A phenylalanine on a surface loop marks the site where this nanobody meets its target, a bacterial polymer-forming cytoskeletal protein. Around it, neighbouring loops present a tryptophan, another phenylalanine and a few aliphatic and polar side chains. All structures here are modelled, so every effect on binding should be read as a prediction rather than a measurement.

Target sequence: MPKKTVVGEFEGNKFVLENTWLSGAKLFHGGELVASNSEQFALDKNKAIMSAKVMIGEVERLVEVFAYAIFTVKLQIRIDGKKIAGDKL

Starting nanobody: QVQLVESGGGLVQAGGSLRLSCAASGSISIIIFQGWYRQAPGKQRELVATINYKGETEYADSVKGRFTISRDNAKNTVYLQMNSLKPEDTAVYYCRHLILVGSKPDVYWGQGTQVTVSS

Residues are numbered sequentially along each chain, without an antibody scheme, and all edits are in the binder. At the start, the target's F41 is met by the binder's F33 from CDR1 and R96, L98 and V107 from CDR3, with R96 also forming a salt bridge to target E39. The target's I70 and F71 lie against binder I32, with L98 and P105 adding to I70 and Y53 of CDR2 to F71. In the framework, Y37 hydrogen-bonds to target Q40, and L47 rests on target L22 and Q40. This design is the first running best.

## Mutant 1: I32T/F33R/E58V

With I32T/F33R/E58V, predicted affinity goes up. The binder's T32 keeps isoleucine's contacts with target I70 and F71 and adds a hydrogen bond to the I70 backbone. R33 lies against target W21 and F41, as phenylalanine did. V58 gives up glutamate's hydrogen bond to the backbone of target M1 for nonpolar contact with P2, W21 and L22, while the binder's N52 and E56 also reach W21. This comparison cannot divide the credit among the edits, and all three pass into the running best.

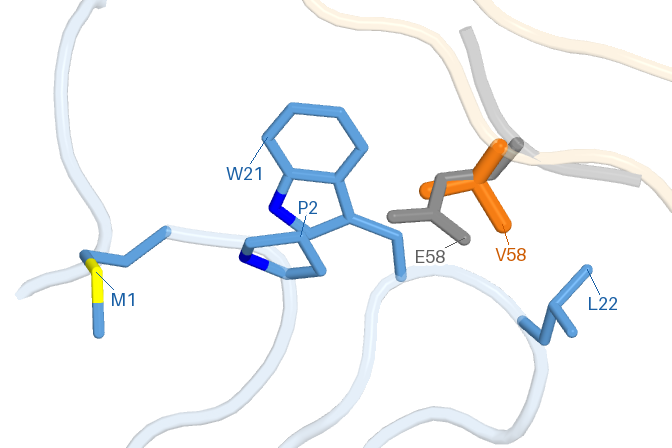
E58V beside target M1, P2, W21 and L22, with the old side chain gray, the new one orange and target residues blue. Only one of the repeated predictions is pictured each time, with dashes for its possible hydrogen bonds; the description keeps to bonds found in a majority of the models.

## Mutant 2: P105Y

Next to the running best, the P105Y variant is predicted to bind far worse. The binder's P105 rests against target I70, whereas the tyrosine mutant cannot be placed reliably on the target. Proline is compact and restrains the backbone, so the change may both crowd the contact and loosen CDR3.

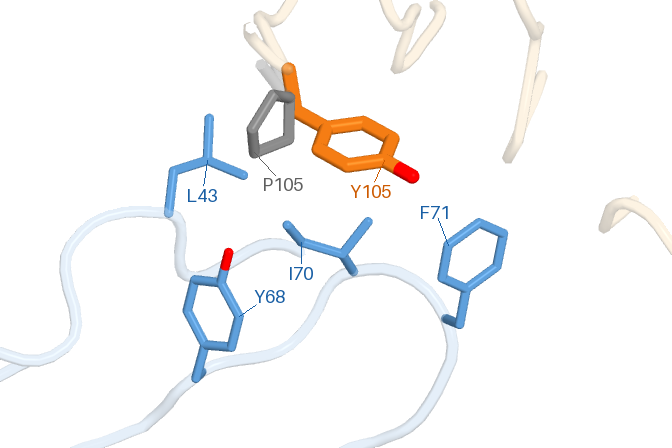
P105Y with target L43, Y68, I70 and F71.

## Mutant 3: L98S/P105K/D106A

Under L98S/P105K/D106A, the modelled interaction is strongly disfavoured, and no dependable binding arrangement emerges. In the running best, L98 spans target F41, L43 and I70, P105 adjoins I70, and D106 only grazes L43. A small polar serine and a charged lysine seem poor partners for this oily surface, though their effects are not separated.

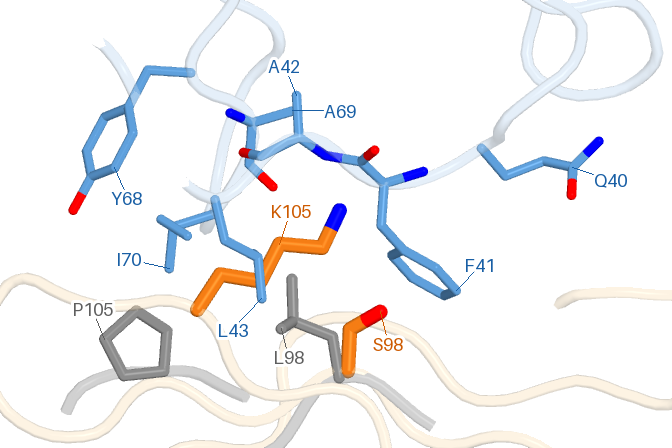
P105K and L98S laid onto the earlier pose, near target F41, L43 and I70.

## Mutant 4: Y53R/T57E/D106L

Once Y53R/T57E/D106L is introduced, the predicted interaction weakens sharply, leaving the pose uncertain. The binder's Y53 had lain against target F71, while T57 and D106 merely brushed target W21 and L43. Loss of the aromatic pairing is a plausible cause, but the other edits may contribute.

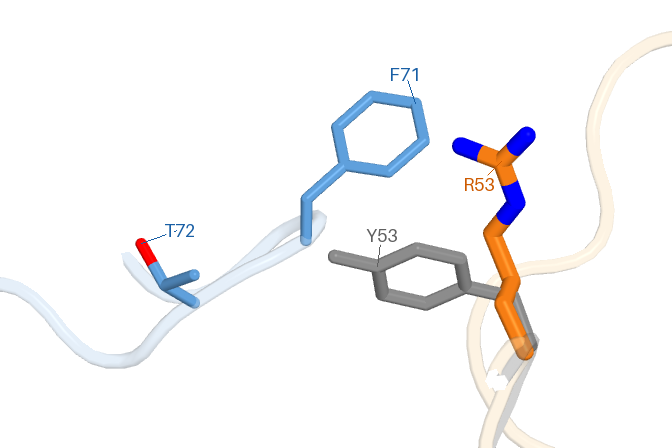
Y53R laid onto the earlier pose, beside target F71 and T72.

## Mutant 5: Y59I/P105A/D106T

For Y59I/P105A/D106T, computed affinity drops steeply, with no trustworthy model of the complex. The binder's Y59 and D106 are marginal to target L22 and L43, so P105, against target I70, is the only substantial contact altered. Even a small replacement may lack the shape that proline gives the loop, although this mutant does not isolate that effect.

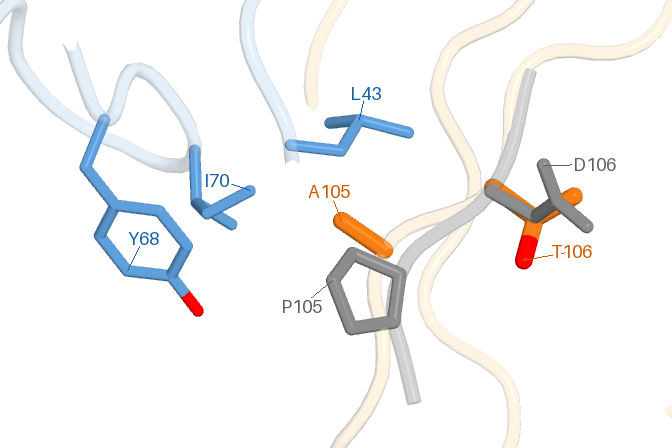
P105A and D106T laid onto the earlier pose, near target L43, Y68 and I70.

## Mutant 6: R33G/V58A/R96V

The R33G/V58A/R96V variant is expected to bind much less well than the running best, and its placement is unresolved. Glycine removes the side chain that meets target W21 and F41, and alanine shortens the one that meets P2, W21 and L22. Valine cannot replace the salt bridge from binder R96 to target E39. Any of these losses could matter.

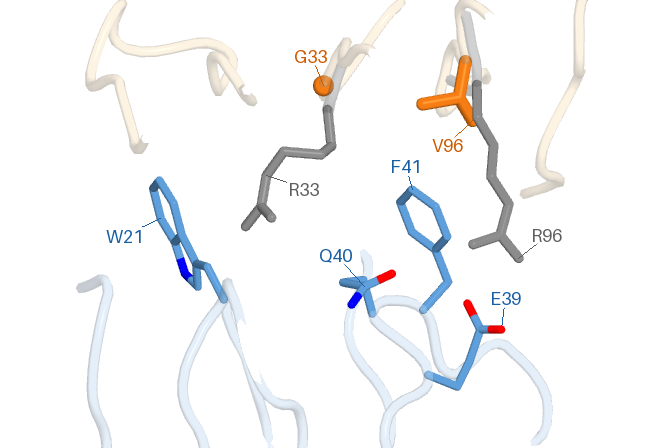
R96V and R33G laid onto the earlier pose, with target W21, E39, Q40 and F41.

## Mutant 7: V58E

Under V58E, interaction with the target is predicted to be disfavoured. The restored glutamate touches target M1 and W21 but lacks valine's contacts with P2 and L22, and binder E56 loses W21. This reversion shows that valine contributes in its own right, probably because a nonpolar side chain suits this patch better than a carboxylate.

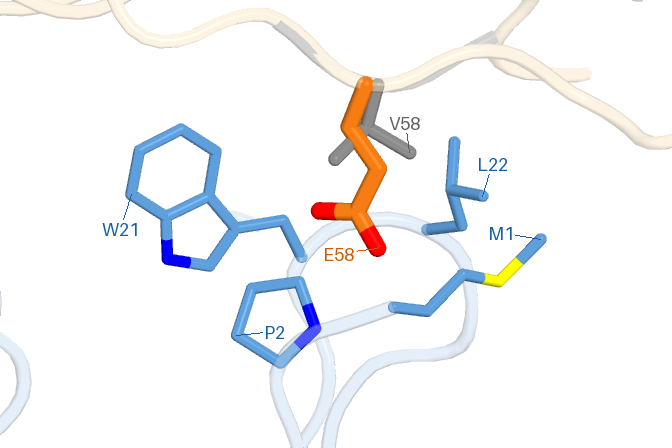
V58E with target M1, P2, W21 and L22.

## Mutant 8: R33F

Once R33F is introduced, the modelled interaction weakens. Phenylalanine meets target W21 and F41 just as arginine does, but the surroundings shift. The binder's N52 and E56 lose target W21 and V58 loses P2, while P105 gains L43. Arginine, whose flat, charged tip can lie against aromatic rings, may seat CDR2 more closely on the target.

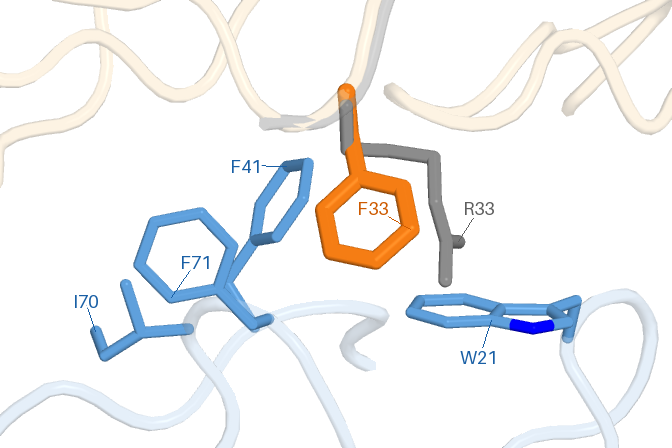
R33F with target W21, F41, I70 and F71.

## Mutant 9: Y53S

With Y53S, predicted affinity falls a long way. Tyrosine lies against target F71, but serine makes no lasting contact with the target, and binder V58 also loses target P2. The likely reason is that serine keeps a hydroxyl but lacks the ring needed to reach and cover F71.

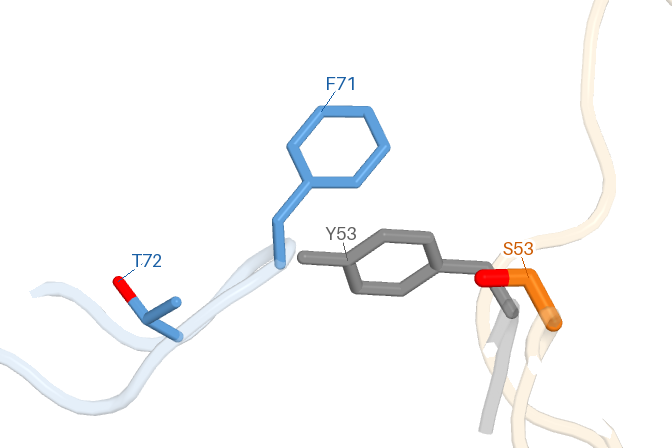
Y53S beside target F71 and T72.

## Mutant 10: V107W

Next to the running best, V107W is predicted to bind far more weakly. The binder's V107 sits against target F41, and with tryptophan there the complex has no convincing geometry. Binder R33, R96 and L98 already surround that ring, so there may be little room for an indole.

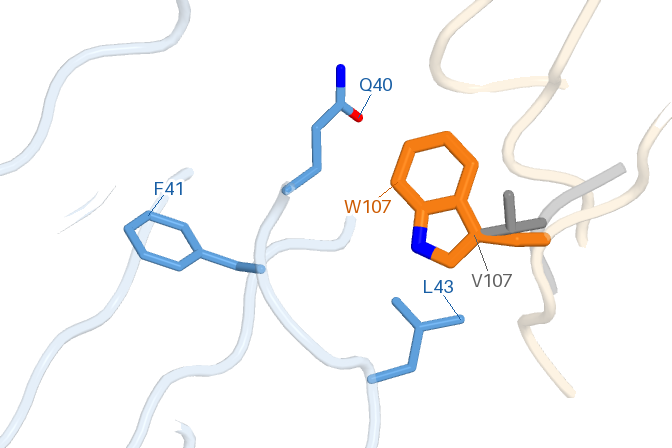
V107W with target Q40, F41 and L43.

## Mutant 11: T50N/Y53I/T57N

Under T50N/Y53I/T57N, the computed interaction is heavily disfavoured, and the binder's position becomes doubtful. Before the edits, T50 contacts target W21, T57 skims it, and Y53 meets target F71. Isoleucine is hydrophobic but offers no aromatic face, and the asparagines add polarity near W21. Either could account for the result.

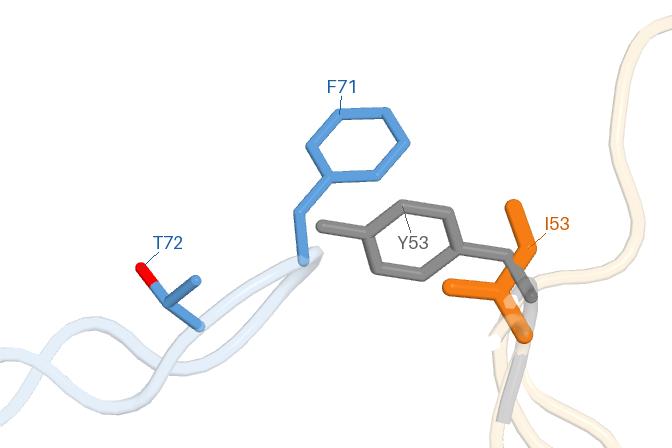
Y53I beside target F71 and T72.

## Mutant 12: R33W/Y53F/L98R

Once R33W/Y53F/L98R is introduced, the predicted interaction weakens greatly and no reliable pose remains. Tryptophan adds bulk where R33 meets target W21 and F41, and arginine brings a charge where L98 meets F41, L43 and I70. In such company, the mild Y53F edit facing target F71 cannot be judged.

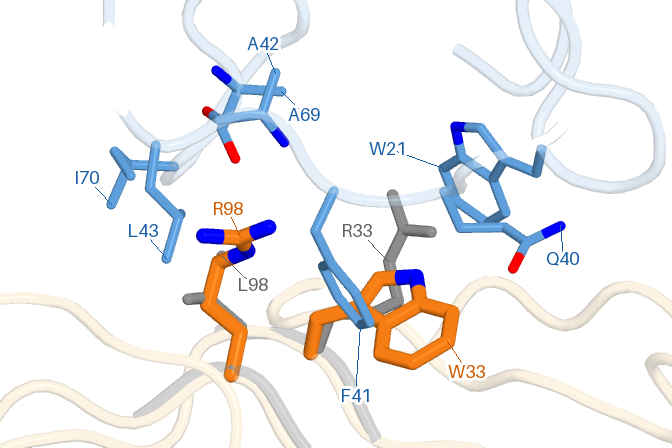
L98R and R33W laid onto the earlier pose, near target W21, F41, L43 and I70.

## Mutant 13: I30S/V58E/V107P

For I30S/V58E/V107P, expected affinity is sharply down, without a credible bound structure. The binder's I30 had covered part of target F71, V58 the patch around W21, and V107 part of F41. V58E alone carries a smaller predicted cost, which suggests further harm from the serine, the proline or both.

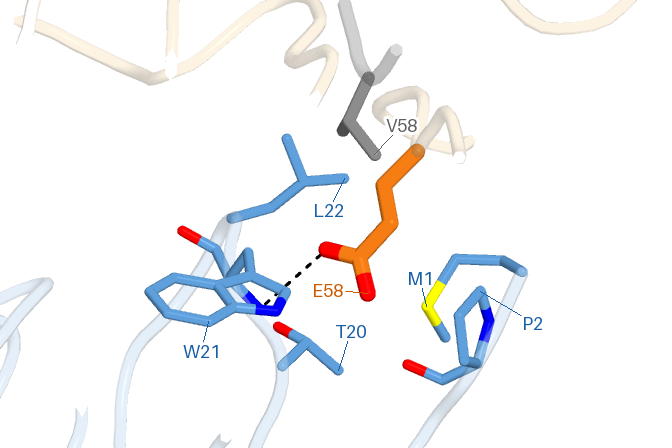
V58E with target M1, P2, T20, W21 and L22.

## Mutant 14: R33K

Compared with the running best, the R33K variant binds worse in the model. Lysine keeps arginine's contact with target F41 but loses W21. Positive charge alone therefore seems insufficient, as does the ring of phenylalanine. Arginine's combination of reach, charge and a planar end may be what suits this position.

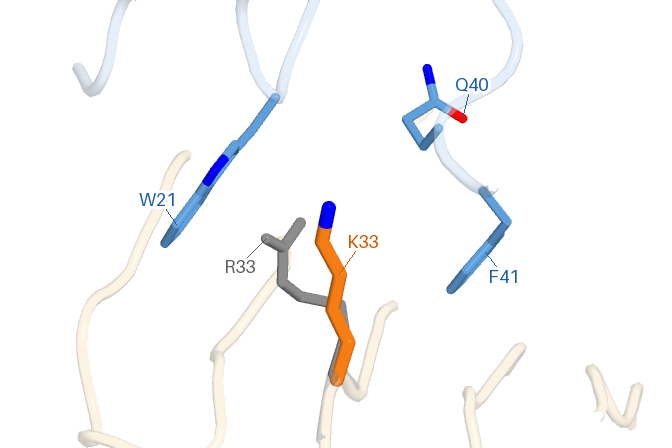
R33K with target W21, Q40 and F41.

## Mutant 15: L98I

Under L98I, the predicted interaction is strongly disfavoured. Leucine lies across target F41, L43 and I70, yet its isomer yields no secure pose. The two are alike in size and hydrophobicity, so the inference is that shape matters, with isoleucine branching closer to the backbone.

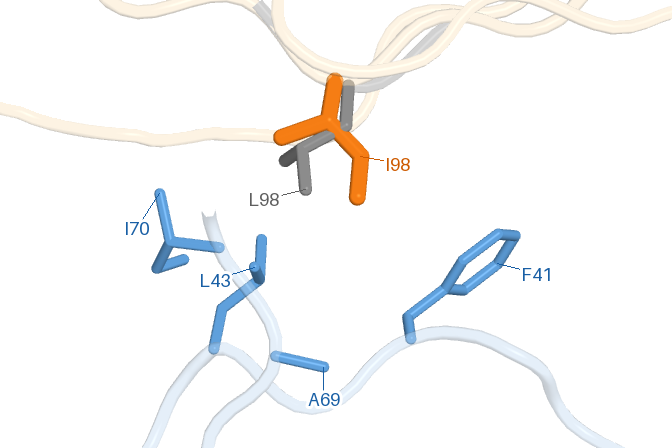
L98I with target F41, L43, A69 and I70.

## Mutant 16: T32M

Once T32M is introduced, the computed interaction weakens severely, and the binder cannot be positioned with confidence. Threonine fits against target I70 and F71 and hydrogen-bonds to the I70 backbone. Methionine has no hydroxyl and is longer. Since the starting isoleucine also fits here, a compact, branched shape may matter alongside the hydrogen bond.

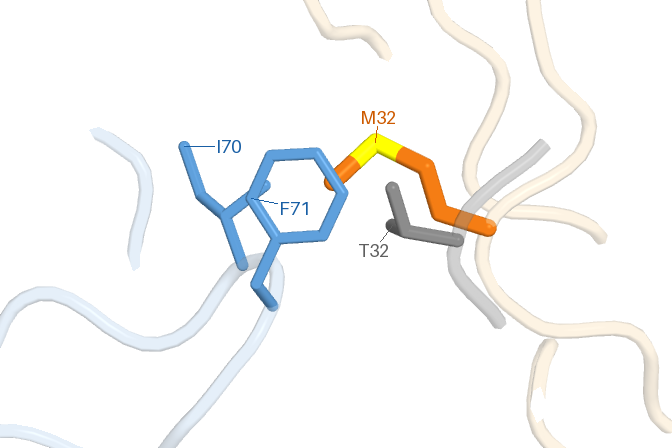
T32M beside target I70 and F71.

## Mutant 17: L98Y

With L98Y, predicted affinity is far lower, and the bound arrangement is unclear. A long, rigid ring replaces the leucine nestled among target F41, L43 and I70. Taken with the other substitutions at binder position 98, this suggests a space closely matched to leucine.

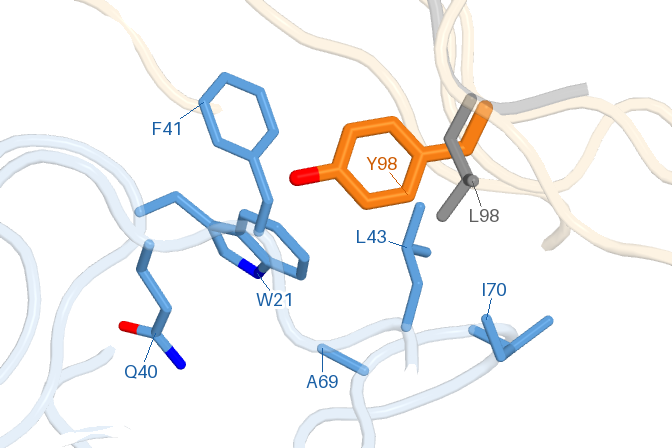
L98Y among target residues including F41, L43 and I70.

## Mutant 18: Y59Q

Next to the running best, the Y59Q variant is predicted to bind better. Tyrosine and glutamine alike make only glancing contact with target L22, so the contacts do not explain the gain. Q59 joins T32, R33 and V58 in the running best.

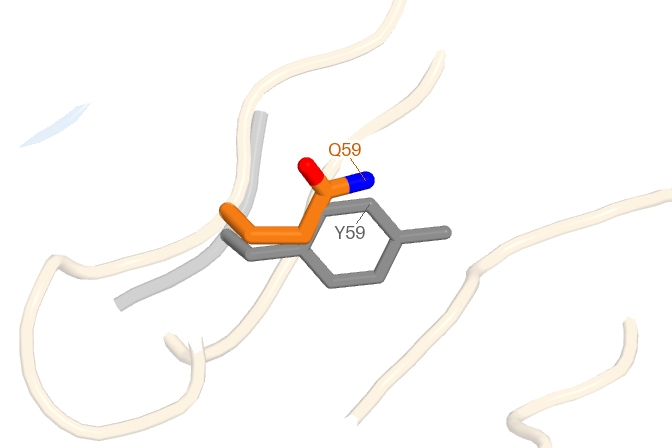
Y59Q, with no target residue close enough to be drawn.

## Mutant 19: E56I

Under E56I, interaction with the target is predicted to be favoured. Glutamate touches target W21, whereas isoleucine meets both W21 and P2. Much as at binder position 58, replacing a carboxylate with a branched hydrocarbon appears to suit this nonpolar patch. The edit is kept.

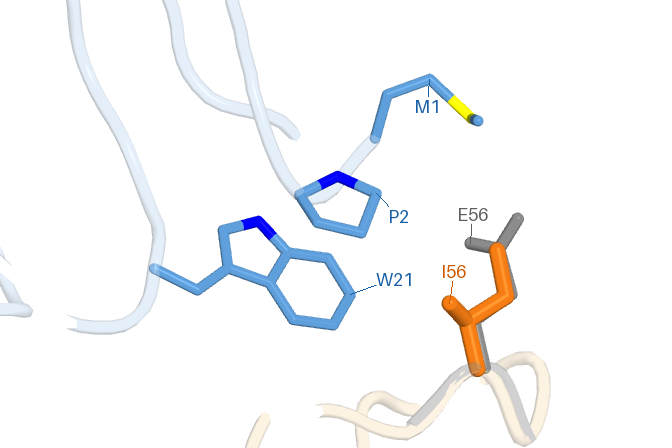
E56I with target M1, P2 and W21.

## The resulting design

The best design overall is mutant 19, which carries I32T/F33R/E56I/E58V/Y59Q. It is predicted to bind far better than the starting nanobody, and its interface is modelled with confidence.

Final sequence: QVQLVESGGGLVQAGGSLRLSCAASGSISIITRQGWYRQAPGKQRELVATINYKGITVQADSVKGRFTISRDNAKNTVYLQMNSLKPEDTAVYYCRHLILVGSKPDVYWGQGTQVTVSS

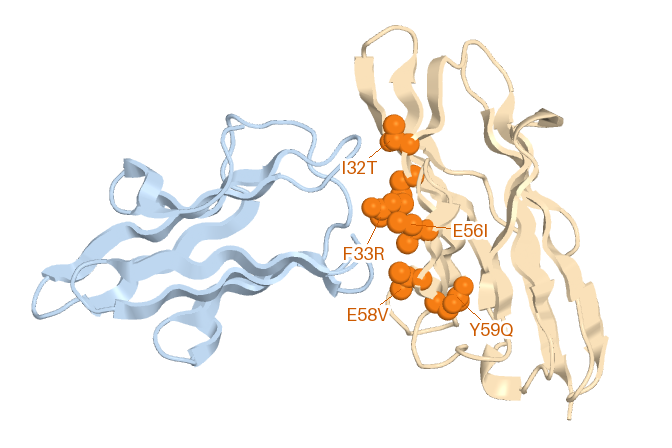
The final complex, with the target pale blue, the binder pale orange and the side chains that differ from the start as orange spheres.

## What the target asks of a binder

Around the target's F41, the predictions favour closely fitted side chains: leucine at binder position 98, valine at 107, and arginine at 33, which also reaches target W21. Binder R96 pairs with target E39, and framework Y37 and L47 meet target Q40, though none of these is tested alone.

At the target's I70 and F71, the models favour threonine at binder position 32 with its backbone hydrogen bond, tyrosine at 53 and proline at 105, with I30 and L100 also lying against F71. On the target's P2, W21 and L22 patch, they favour branched nonpolar residues at binder positions 56 and 58, beside T50 and N52. Glutamine is preferred to tyrosine at 59 for reasons the contacts leave open.

The predictions argue against glutamate at binder positions 56 and 58, lysine or phenylalanine at 33, a small side chain at 53, and extra bulk at 32, 98, 105 or 107. Near F41, even exchanging leucine for isoleucine is expected to be costly.